# Reading an antibody interface on the Sp100-rs HSR domain

The binder, an antibody Fv, covers a mostly helical surface on the HSR domain of mouse Sp100-rs, where hydrophobic side chains lie among acidic and basic ones.

Target sequence: GSPRMSTEQENTEMHLIECMLKHFKIQKVAISNAIRSTFPFLESLRDREFITGKMYEDLLDSCRSLVPVDKVIYRALEELEKKFDMTVLCKLFNEVNMEKYPDLNLLRRSFECGAK

Starting design: VH: QVQLVQSGAEVKKPGSSVKVSCKASGYKSDDDHFHWVRQAPGQGLEWMGIIIPLFDLTYYNQRFKGRVTITADESTSTAYMELSSLRSEDTAVYYCARTDFGIDVILYWGQGTLVTVSS VL: DIVMTQTPLSLSVTPGQPASISCRSSQSAVRSNGNDYLHWYLQKPGQSPQLLIYKASNRLSGVPDRFSGSGSGTDFTLKISRVEAEDVGVYYCMQDPNLTATFGQGTKLEIK

This is the structural model for those sequences.
Amino acid sequence: GSPRMSTEQENTEMHLIECMLKHFKIQKVAISNAIRSTFPFLESLRDREFITGKMYEDLLDSCRSLVPVDKVIYRALEELEKKFDMTVLCKLFNEVNMEKYPDLNLLRRSFECGAK
Amino acid sequence: QVQLVQSGAEVKKPGSSVKVSCKASGYKSDDDHFHWVRQAPGQGLEWMGIIIPLFDLTYYNQRFKGRVTITADESTSTAYMELSSLRSEDTAVYYCARTDFGIDVILYWGQGTLVTVSS
Amino acid sequence: DIVMTQTPLSLSVTPGQPASISCRSSQSAVRSNGNDYLHWYLQKPGQSPQLLIYKASNRLSGVPDRFSGSGSGTDFTLKISRVEAEDVGVYYCMQDPNLTATFGQGTKLEIK
Repeated sequence: GSPRMSTEQENTEMHLIECMLKHFKIQKVAISNAIRSTFPFLESLRDREFITGKMYEDLLDSCRSLVPVDKVIYRALEELEKKFDMTVLCKLFNEVNMEKYPDLNLLRRSFECGAK
Repeated sequence: QVQLVQSGAEVKKPGSSVKVSCKASGYKSDDDHFHWVRQAPGQGLEWMGIIIPLFDLTYYNQRFKGRVTITADESTSTAYMELSSLRSEDTAVYYCARTDFGIDVILYWGQGTLVTVSS
Repeated sequence: DIVMTQTPLSLSVTPGQPASISCRSSQSAVRSNGNDYLHWYLQKPGQSPQLLIYKASNRLSGVPDRFSGSGSGTDFTLKISRVEAEDVGVYYCMQDPNLTATFGQGTKLEIK
């Protein structure tokens, strides 16, 4: 659709978190494919209390049982979806993750377009 | 500890523009949002806008639409607010503020920058 | 347009006596995560605002326990159990359930 001005900007701001959540849901598979190793992603989620210590251990147990990493990451993303807020996106695309997982860069840019 | 240091006071003529800077130190800026809030003499706090630098997203109070521009320079951890077409009622102290990641609320405030608009 | 109404707009309190400030909003402060994003700030004379209570009832570390917040949705209250001289200033509620912030008009607290 065409870009809109001030009144629509105010309405978009009132729904910003919902728009970001919808885009996050759409992008979960792509994000899980970009995060190709559990360290430091899962540890940062546990340390910041985005997932519980029990959830963290369950995810590592899945890795020990040879579940593919992208499926383990996808399960972690499902938990983030339940607790979704802008802080989830800020931590997902923080400097450490962007350096470790460079494929996240294009995905971050897709969120820029979604809220403008 | 996070500290926000703002540029100094300015005296401006009606119709001109002002650009106030806010330099953050003591914490990485990737995880936080910058807000700008002003306070006219004897008046309350008025929110002007927010920048989310990670996504290059800005949102403005509609009262200021078209006159305010908020930007950020990640390399210097500095946010900027520019207000154009100044009027005498824009005389105010302008604050920058940032959210704290842990509690997800505006916690850190700059010292404020007095902008005086007079003919 | 969100309207935030604080009552009273001014308080004059004898030291040691309680104070109560009400904040009512035309729009719910509840964010999609279920939390009330209503916060209380104090601006002491000549100073920048400082956070006291966040998300309705959480007292920031270092804020005296005589300060408490309560309420939900559109109606919130800040209470000071025993007012002290250092509590003078202007108290603001603020909500940001959708990231954009709206401040109340402020409540000036003075000592009798």

All structures and outcomes here are computed, not measured, with each substitution's effect inferred from a modelled interface. H: and L: mark the binder's heavy and light chains, and unprefixed residues belong to the target. Numbering runs sequentially along each chain. Each variant is built on, and compared with, the working design, the best so far.

## Variant 1

In what direction, if any, would H:aspartate 56 to tyrosine, H:leucine 57 to glutamine and H:phenylalanine 101 to tyrosine move binding?

Prediction: No direction; it stays about level, and the working design stands.

In CDR-H2, two previously little-used positions gain hydrogen bonds: H:Tyr56 to Arg108, and H:Gln57 to the Phe111 and Glu112 backbone. In CDR-H3, H:Tyr101 trades packing against Arg48 and Thr87 for Cys90 contact and a hydrogen bond to Lys91. Losing the H:Lys28–Glu95 salt bridge and the H:Leu54 backbone bond to Arg108 may offset these gains.

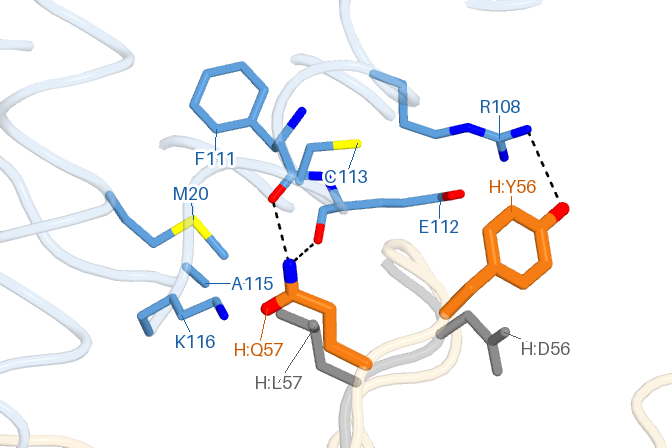
H:leucine 57 to glutamine and H:aspartate 56 to tyrosine, with old side chains gray, new ones orange, and target residues including Arg108, Phe111 and Glu112 blue. Only one of the repeated predictions is pictured each time, with dashes for its possible hydrogen bonds; only those that persist from model to model count as bonds in the text.

## Variant 2

What effect would H:phenylalanine 101 to glycine have on how well the binder recognises the target?

Prediction: Recognition improves, and this becomes the working design.

The ring rests against Arg48, Thr87 and Lys91, whereas glycine makes no lasting contact. The binder shifts, bringing H:Asp30 against Asn94 and breaking the H:Lys28–Glu95 salt bridge. A bulky ring beside these polar residues may hinder a better overall fit.

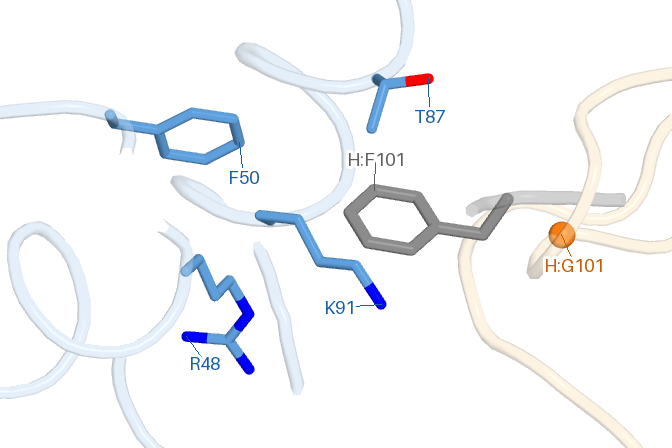
H:phenylalanine 101 to glycine, with Arg48, Thr87 and Lys91.

## Variant 3

Would H:aspartate 56 to tyrosine, H:aspartate 104 to leucine and L:leucine 99 to arginine strengthen the binder's grip?

Prediction: No, they weaken it greatly and are dropped.

Beforehand, H:Asp56 grazes the target, H:Asp104 lies near the like-charged Asp85, and L:Leu99 of CDR-L3 nestles against Leu16, Ile17 and Met86. The variant cannot be placed reliably, so its contacts are unknown. Arginine plausibly suits that hydrophobic patch poorly, but no substitution is isolated.

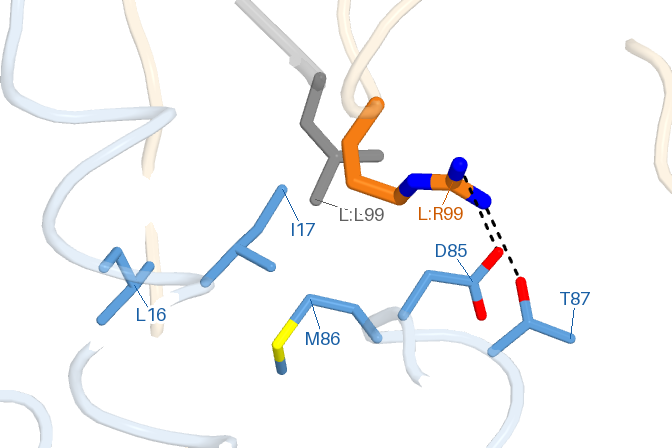
L:leucine 99 to arginine, with Leu16, Ile17 and Met86.

## Variant 4

In what direction, if any, would H:phenylalanine 55 to isoleucine move binding?

Prediction: Downward, so phenylalanine stays.

This CDR-H2 ring contacts Met86, Leu89, Phe93, Arg108 and Phe111, while isoleucine reaches only Met20. The repositioned binder gains salt bridges through H:Asp30 and H:Asp56, but these apparently cannot replace a ring filling a hydrophobic pocket.

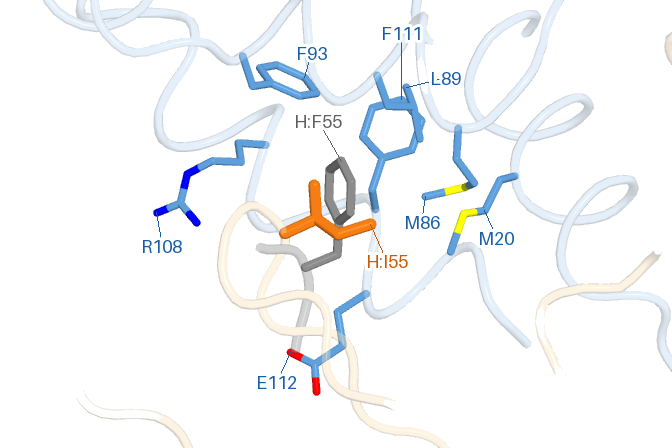
H:phenylalanine 55 to isoleucine, with Met20, Met86, Phe93 and Phe111.

## Variant 5

How would H:lysine 28 to threonine, H:aspartate 31 to glutamate and L:valine 30 to leucine affect recognition?

Prediction: Recognition looks essentially the same, and none is kept.

Positions H:28 and L:30 make no stable contact before or after. In CDR-H1, H:Glu31 retains aspartate's Cys90 contact but not its Lys91 salt bridge. As the binder shifts, H:Asp30 pairs with Lys91 instead, perhaps compensating, while L:Arg31 loses its bridge to Asp85.

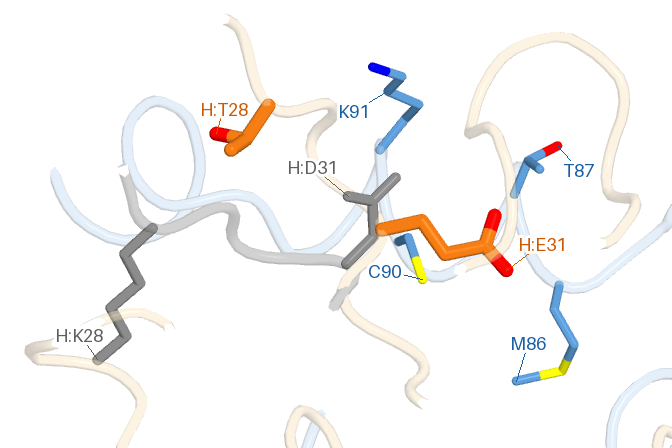
H:aspartate 31 to glutamate and H:lysine 28 to threonine, with Cys90 and Lys91.

## Variant 6

Would H:aspartate 31 to glutamate alone strengthen the grip?

Prediction: No, binding stays roughly where it is, as does the working design.

Aspartate contacts Cys90 and pairs with Lys91. With the binder shifted, the longer glutamate pairs with both Arg48 and Lys91 and hydrogen-bonds to Asn94. The richer contacts do not explain the flat result.

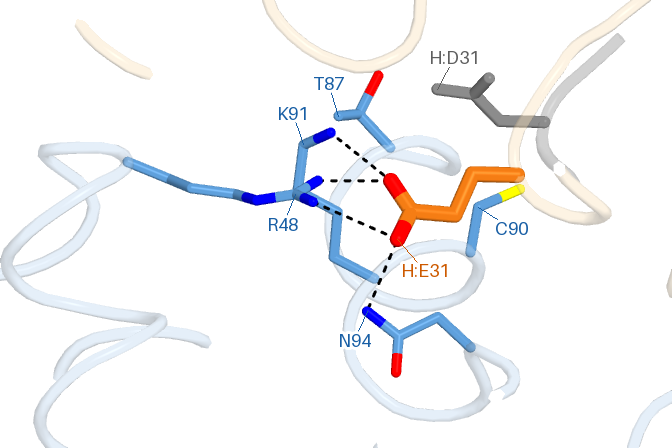
H:aspartate 31 to glutamate, with Arg48, Cys90, Lys91 and Asn94.

## Variant 7

In what direction, if any, would H:aspartate 30 to asparagine move binding?

Prediction: Sharply upward, and the working design adopts it.

Aspartate touches only Asn94, while asparagine also lies against Glu95 and hydrogen-bonds to its backbone. The neutral amide probably helps by offering a hydrogen-bond donor without repelling Glu95. The binder resettles, with H:Asp104 leaving Asp85 and pairing with Arg48, and the H:Gly101 backbone bonding to Lys91.

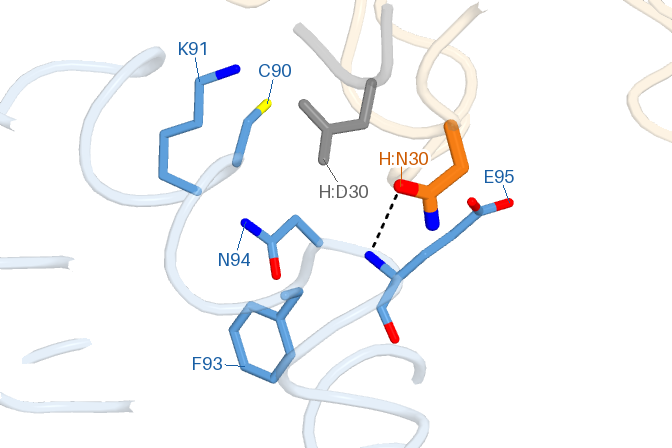
H:aspartate 30 to asparagine, with Asn94 and Glu95.

## Variant 8

What would H:asparagine 30 to aspartate, H:phenylalanine 55 to lysine and L:asparagine 98 to glycine do to recognition?

Prediction: Recognition suffers severely, and all are discarded.

No dependable arrangement emerges to show new contacts. The substitutions remove the amide bonded to Glu95, replace the pocket-filling ring with a charge, and delete a side chain touching Glu13. Variants 4 and 7 cast suspicion on both heavy-chain changes without apportioning blame.

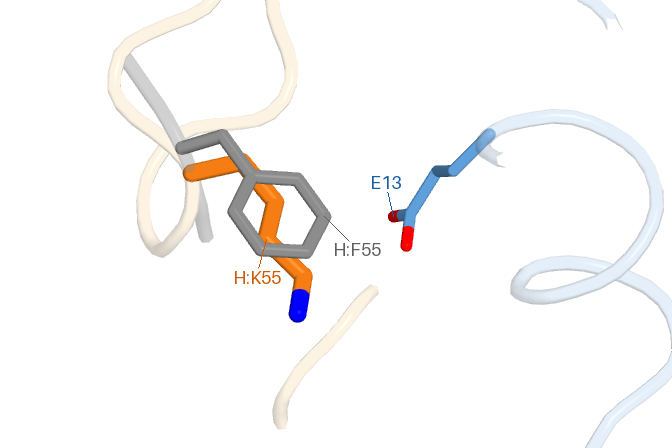
H:phenylalanine 55 to lysine, with Glu13 drawn and the old binder superimposed on the new pose.

## Variant 9

Would H:lysine 28 to threonine strengthen the grip?

Prediction: No, binding holds about steady, and lysine remains.

Lysine has no persistent partner in the working design, and threonine only brushes Glu95. Although H:Asp56 gains contact with Lys116, position H:28 seems too peripheral to matter much.

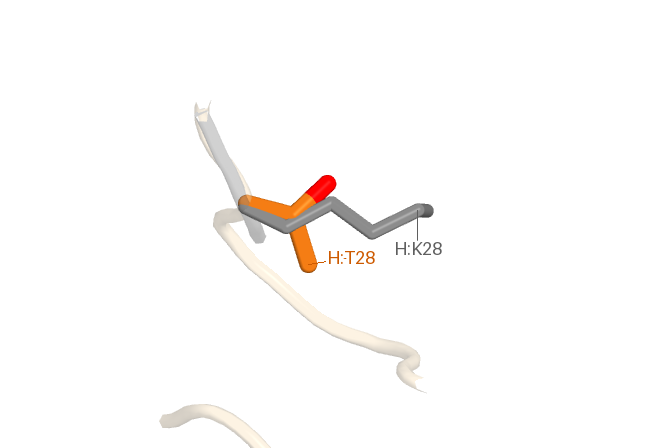
H:lysine 28 to threonine, with no target residue near enough to draw.

## Variant 10

In what direction, if any, would H:phenylalanine 55 to tyrosine move binding?

Prediction: Steeply downward, so it is set aside.

Phenylalanine now sits among Met20, Met86, Leu89, Cys90, Phe93, Arg108 and Phe111. The tyrosine variant's placement is too uncertain to read. Its only addition is a hydroxyl, suggesting that the pocket lacks either room or a hydrogen-bond partner for that group.

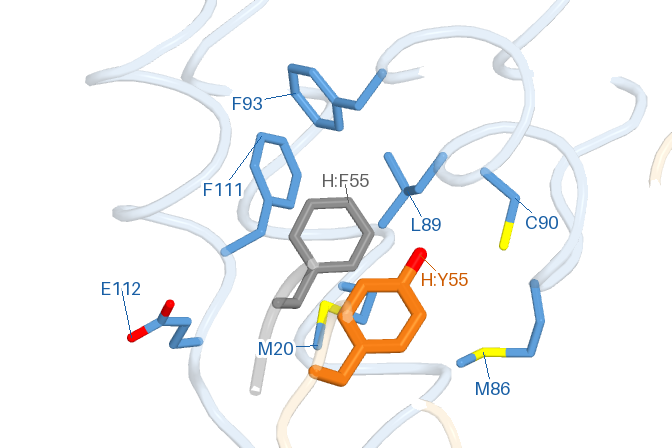
H:phenylalanine 55 to tyrosine, with Met20, Leu89, Phe93 and Phe111.

## Variant 11

How would H:leucine 54 to isoleucine affect recognition?

Prediction: Recognition looks much the same, and leucine stays.

Both isomers lie against Cys90 and Phe93 and bond to Arg108 through the backbone. Isoleucine gives up packing against Arg108, and other contacts come and go elsewhere. The preserved hydrophobic contact and backbone bond probably account for the tolerance.

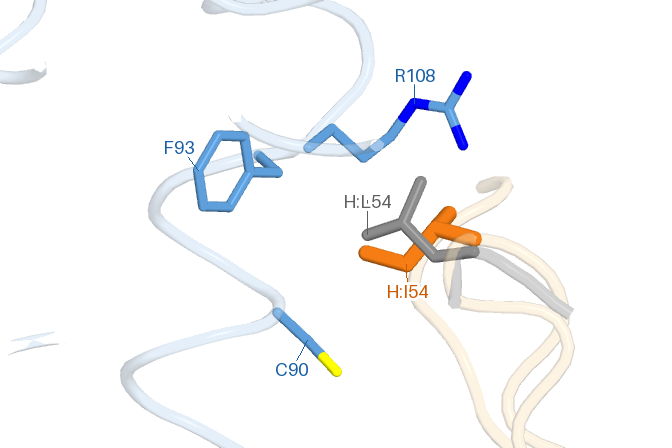
H:leucine 54 to isoleucine, with Cys90, Phe93 and Arg108.

## Variant 12

Would H:aspartate 104 to asparagine strengthen the grip?

Prediction: No, it weakens the grip greatly, so aspartate is retained.

This CDR-H3 carboxylate forms salt bridges with Arg48 and Lys91. Asparagine instead hydrogen-bonds to Asp85 and Thr87, and the displaced binder loses the hold of H:Asn30 on Glu95. The same swap helps at H:30, beside an acid, but here the basic partners appear to need the charge.

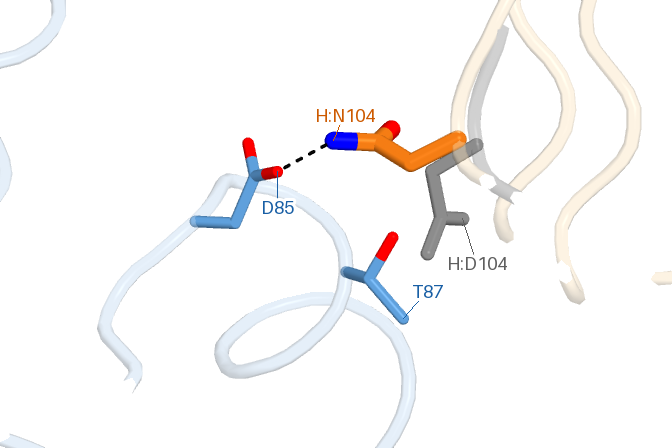
H:aspartate 104 to asparagine, with Asp85 and Thr87 drawn and the old binder superimposed on the new pose.

## Variant 13

In what direction, if any, would H:phenylalanine 55 to leucine move binding?

Prediction: Far downward, and the working design stands.

Of the ring's partners, leucine keeps only Met20. The binder moves, and H:Asn30 parts from Glu95. As with isoleucine, hydrophobicity alone seems insufficient without the ring's size and flat shape.

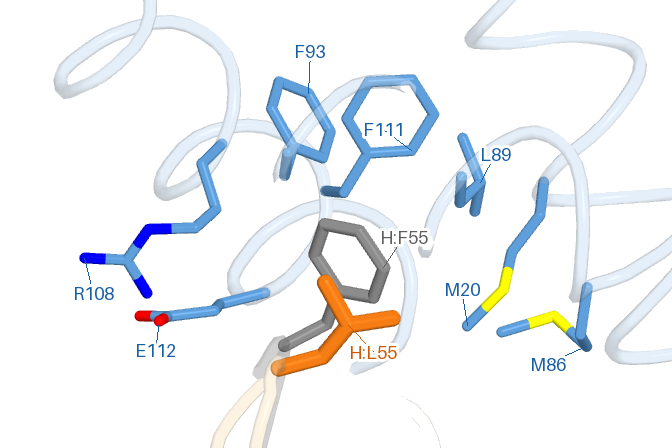
H:phenylalanine 55 to leucine, with Met20, Met86, Phe93 and Phe111.

## Variant 14

What effect would H:aspartate 31 to threonine, H:phenylalanine 55 to isoleucine and H:glycine 101 to proline have on recognition?

Prediction: Recognition suffers heavily, and none carries forward.

H:Thr31 keeps Cys90 but loses the Lys91 salt bridge, and H:Ile55 reaches only Met20, Arg108 and Phe111. H:Pro101 skims Thr87, lacking glycine's backbone bonds to Arg48 and Lys91. Isoleucine is unfavorable alone in variant 4, but all three may contribute in this shifted complex.

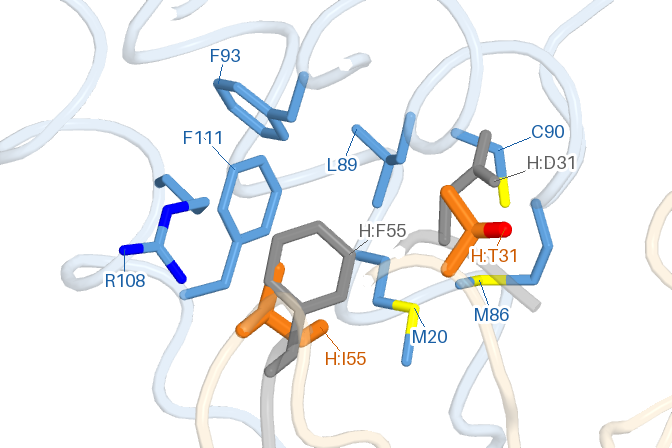
H:phenylalanine 55 to isoleucine and H:aspartate 31 to threonine, with Met20, Cys90, Arg108 and Phe111.

## Variant 15

Would H:aspartate 31 to glutamate, H:phenylalanine 34 to isoleucine and L:threonine 100 to serine strengthen the grip?

Prediction: Yes, slightly, and all three enter the working design.

H:Glu31 adds an Arg48 salt bridge to the one with Lys91. Position H:34 has no regular target contact either way, and L:Ser100 preserves threonine's hydrogen bonds to Glu13. H:His33 also meets Met86. The extra bridge may help, but glutamate alone is neutral in variant 6, so the credit stays with the combination.

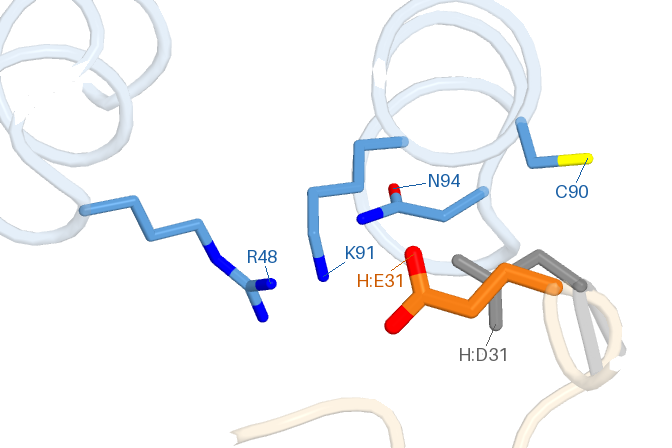
H:aspartate 31 to glutamate, with Arg48, Cys90, Lys91 and Asn94.

## Variant 16

In what direction, if any, would L:asparagine 98 to glycine move binding?

Prediction: No clear direction, and asparagine stays.

Asparagine leans on Glu13 and Ile17, which glycine scarcely reaches. CDR-L1 loses contacts with Thr87 and Lys83, while the heavy chain gains some with Lys91, Phe93 and Cys113, possibly evening the balance.

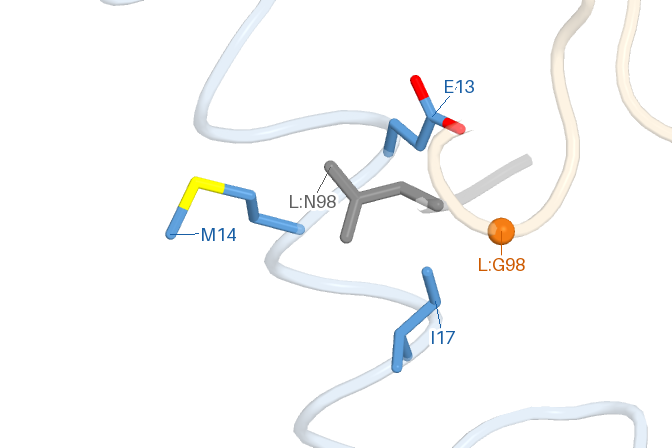
L:asparagine 98 to glycine, with Glu13, Met14 and Ile17.

## Variant 17

How would H:histidine 33 to asparagine, L:arginine 31 to histidine and L:leucine 99 to histidine affect recognition?

Prediction: Recognition suffers greatly, and the set is dropped.

H:Asn33 loses Met86, and L:His31 offers Asp85 a hydrogen bond in place of a salt bridge. L:His99 touches Asp85 and Met86 but leaves Glu13, Leu16 and Ile17. The binder shifts, drawing H:Phe55 off Met20 and Phe93. Lost hydrophobic packing is a plausible cause, though the individual effects cannot be separated.

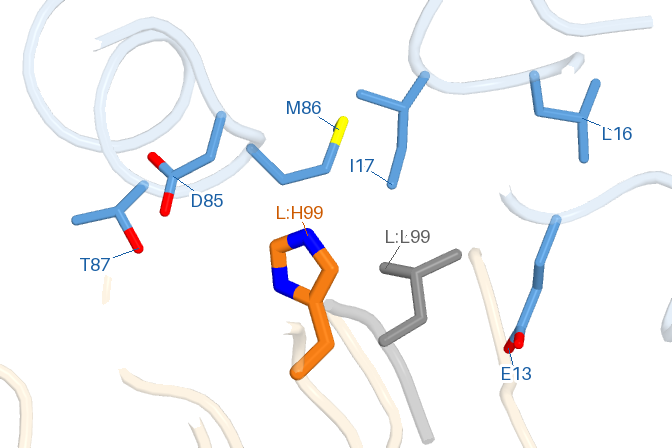
L:leucine 99 to histidine, with Leu16, Ile17, Asp85 and Met86.

## Variant 18

Would H:leucine 57 to asparagine strengthen the grip?

Prediction: No, it weakens the grip, so leucine remains.

Leucine presses against Met20 and Ala115, which asparagine only grazes, and neighboring H:Phe55 also loses Met20. Glutamine is tolerated within variant 1, so the cost may reflect asparagine's short reach or the newer packing here, rather than polarity alone.

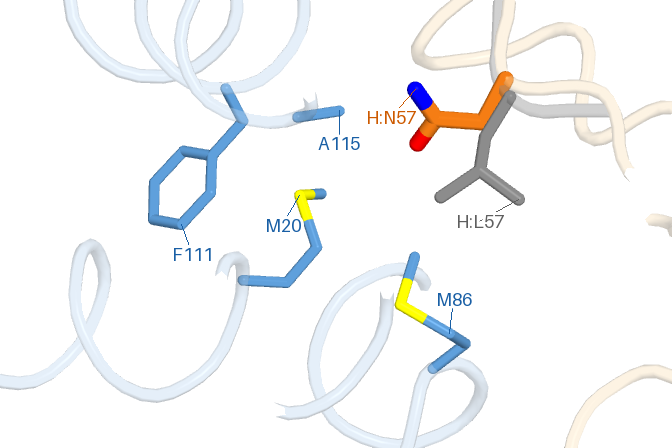
H:leucine 57 to asparagine, with Met20, Met86, Phe111 and Ala115.

## What this target wants

The best design overall is variant 15, with a confidently modelled interface and far better predicted binding than the start. It carries forward H:Asn30, H:Glu31, H:Ile34, H:Gly101 and L:Ser100.

Final design: VH: QVQLVQSGAEVKKPGSSVKVSCKASGYKSNEDHIHWVRQAPGQGLEWMGIIIPLFDLTYYNQRFKGRVTITADESTSTAYMELSSLRSEDTAVYYCARTDGGIDVILYWGQGTLVTVSS VL: DIVMTQTPLSLSVTPGQPASISCRSSQSAVRSNGNDYLHWYLQKPGQSPQLLIYKASNRLSGVPDRFSGSGSGTDFTLKISRVEAEDVGVYYCMQDPNLSATFGQGTKLEIK

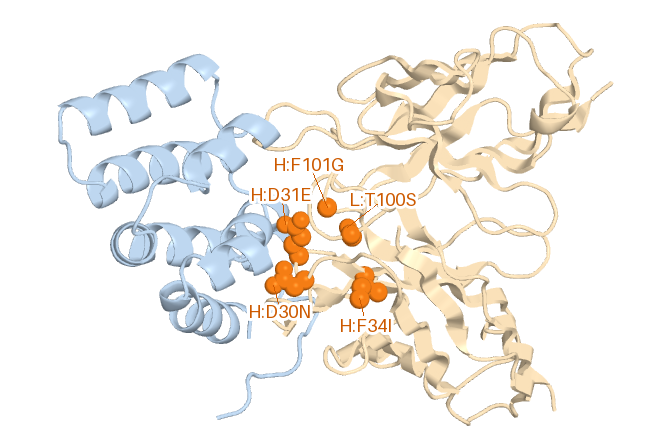
The final complex, with the target pale blue, the binder pale orange and side chains that differ from the start as orange spheres.

The predictions favor phenylalanine at H:55, filling the pocket around Met86, Leu89, Phe93 and Phe111, flanked by leucine or isoleucine at H:54 and leucine at H:57. Along the polar edge, they favor a neutral amide at H:30 beside Glu95, with glycine at H:101 and aspartate at H:104 facing Arg48 and Lys91. Either acid serves at H:31. Support for L:Leu99 on Leu16 and Ile17, and for L:Arg31 against Asp85, is less direct because both change only in combinations.

The predictions argue against aliphatic or polar replacements for the H:55 ring, asparagine at H:57, negative charge at H:30, a bulky ring at H:101 and removing the charge at H:104.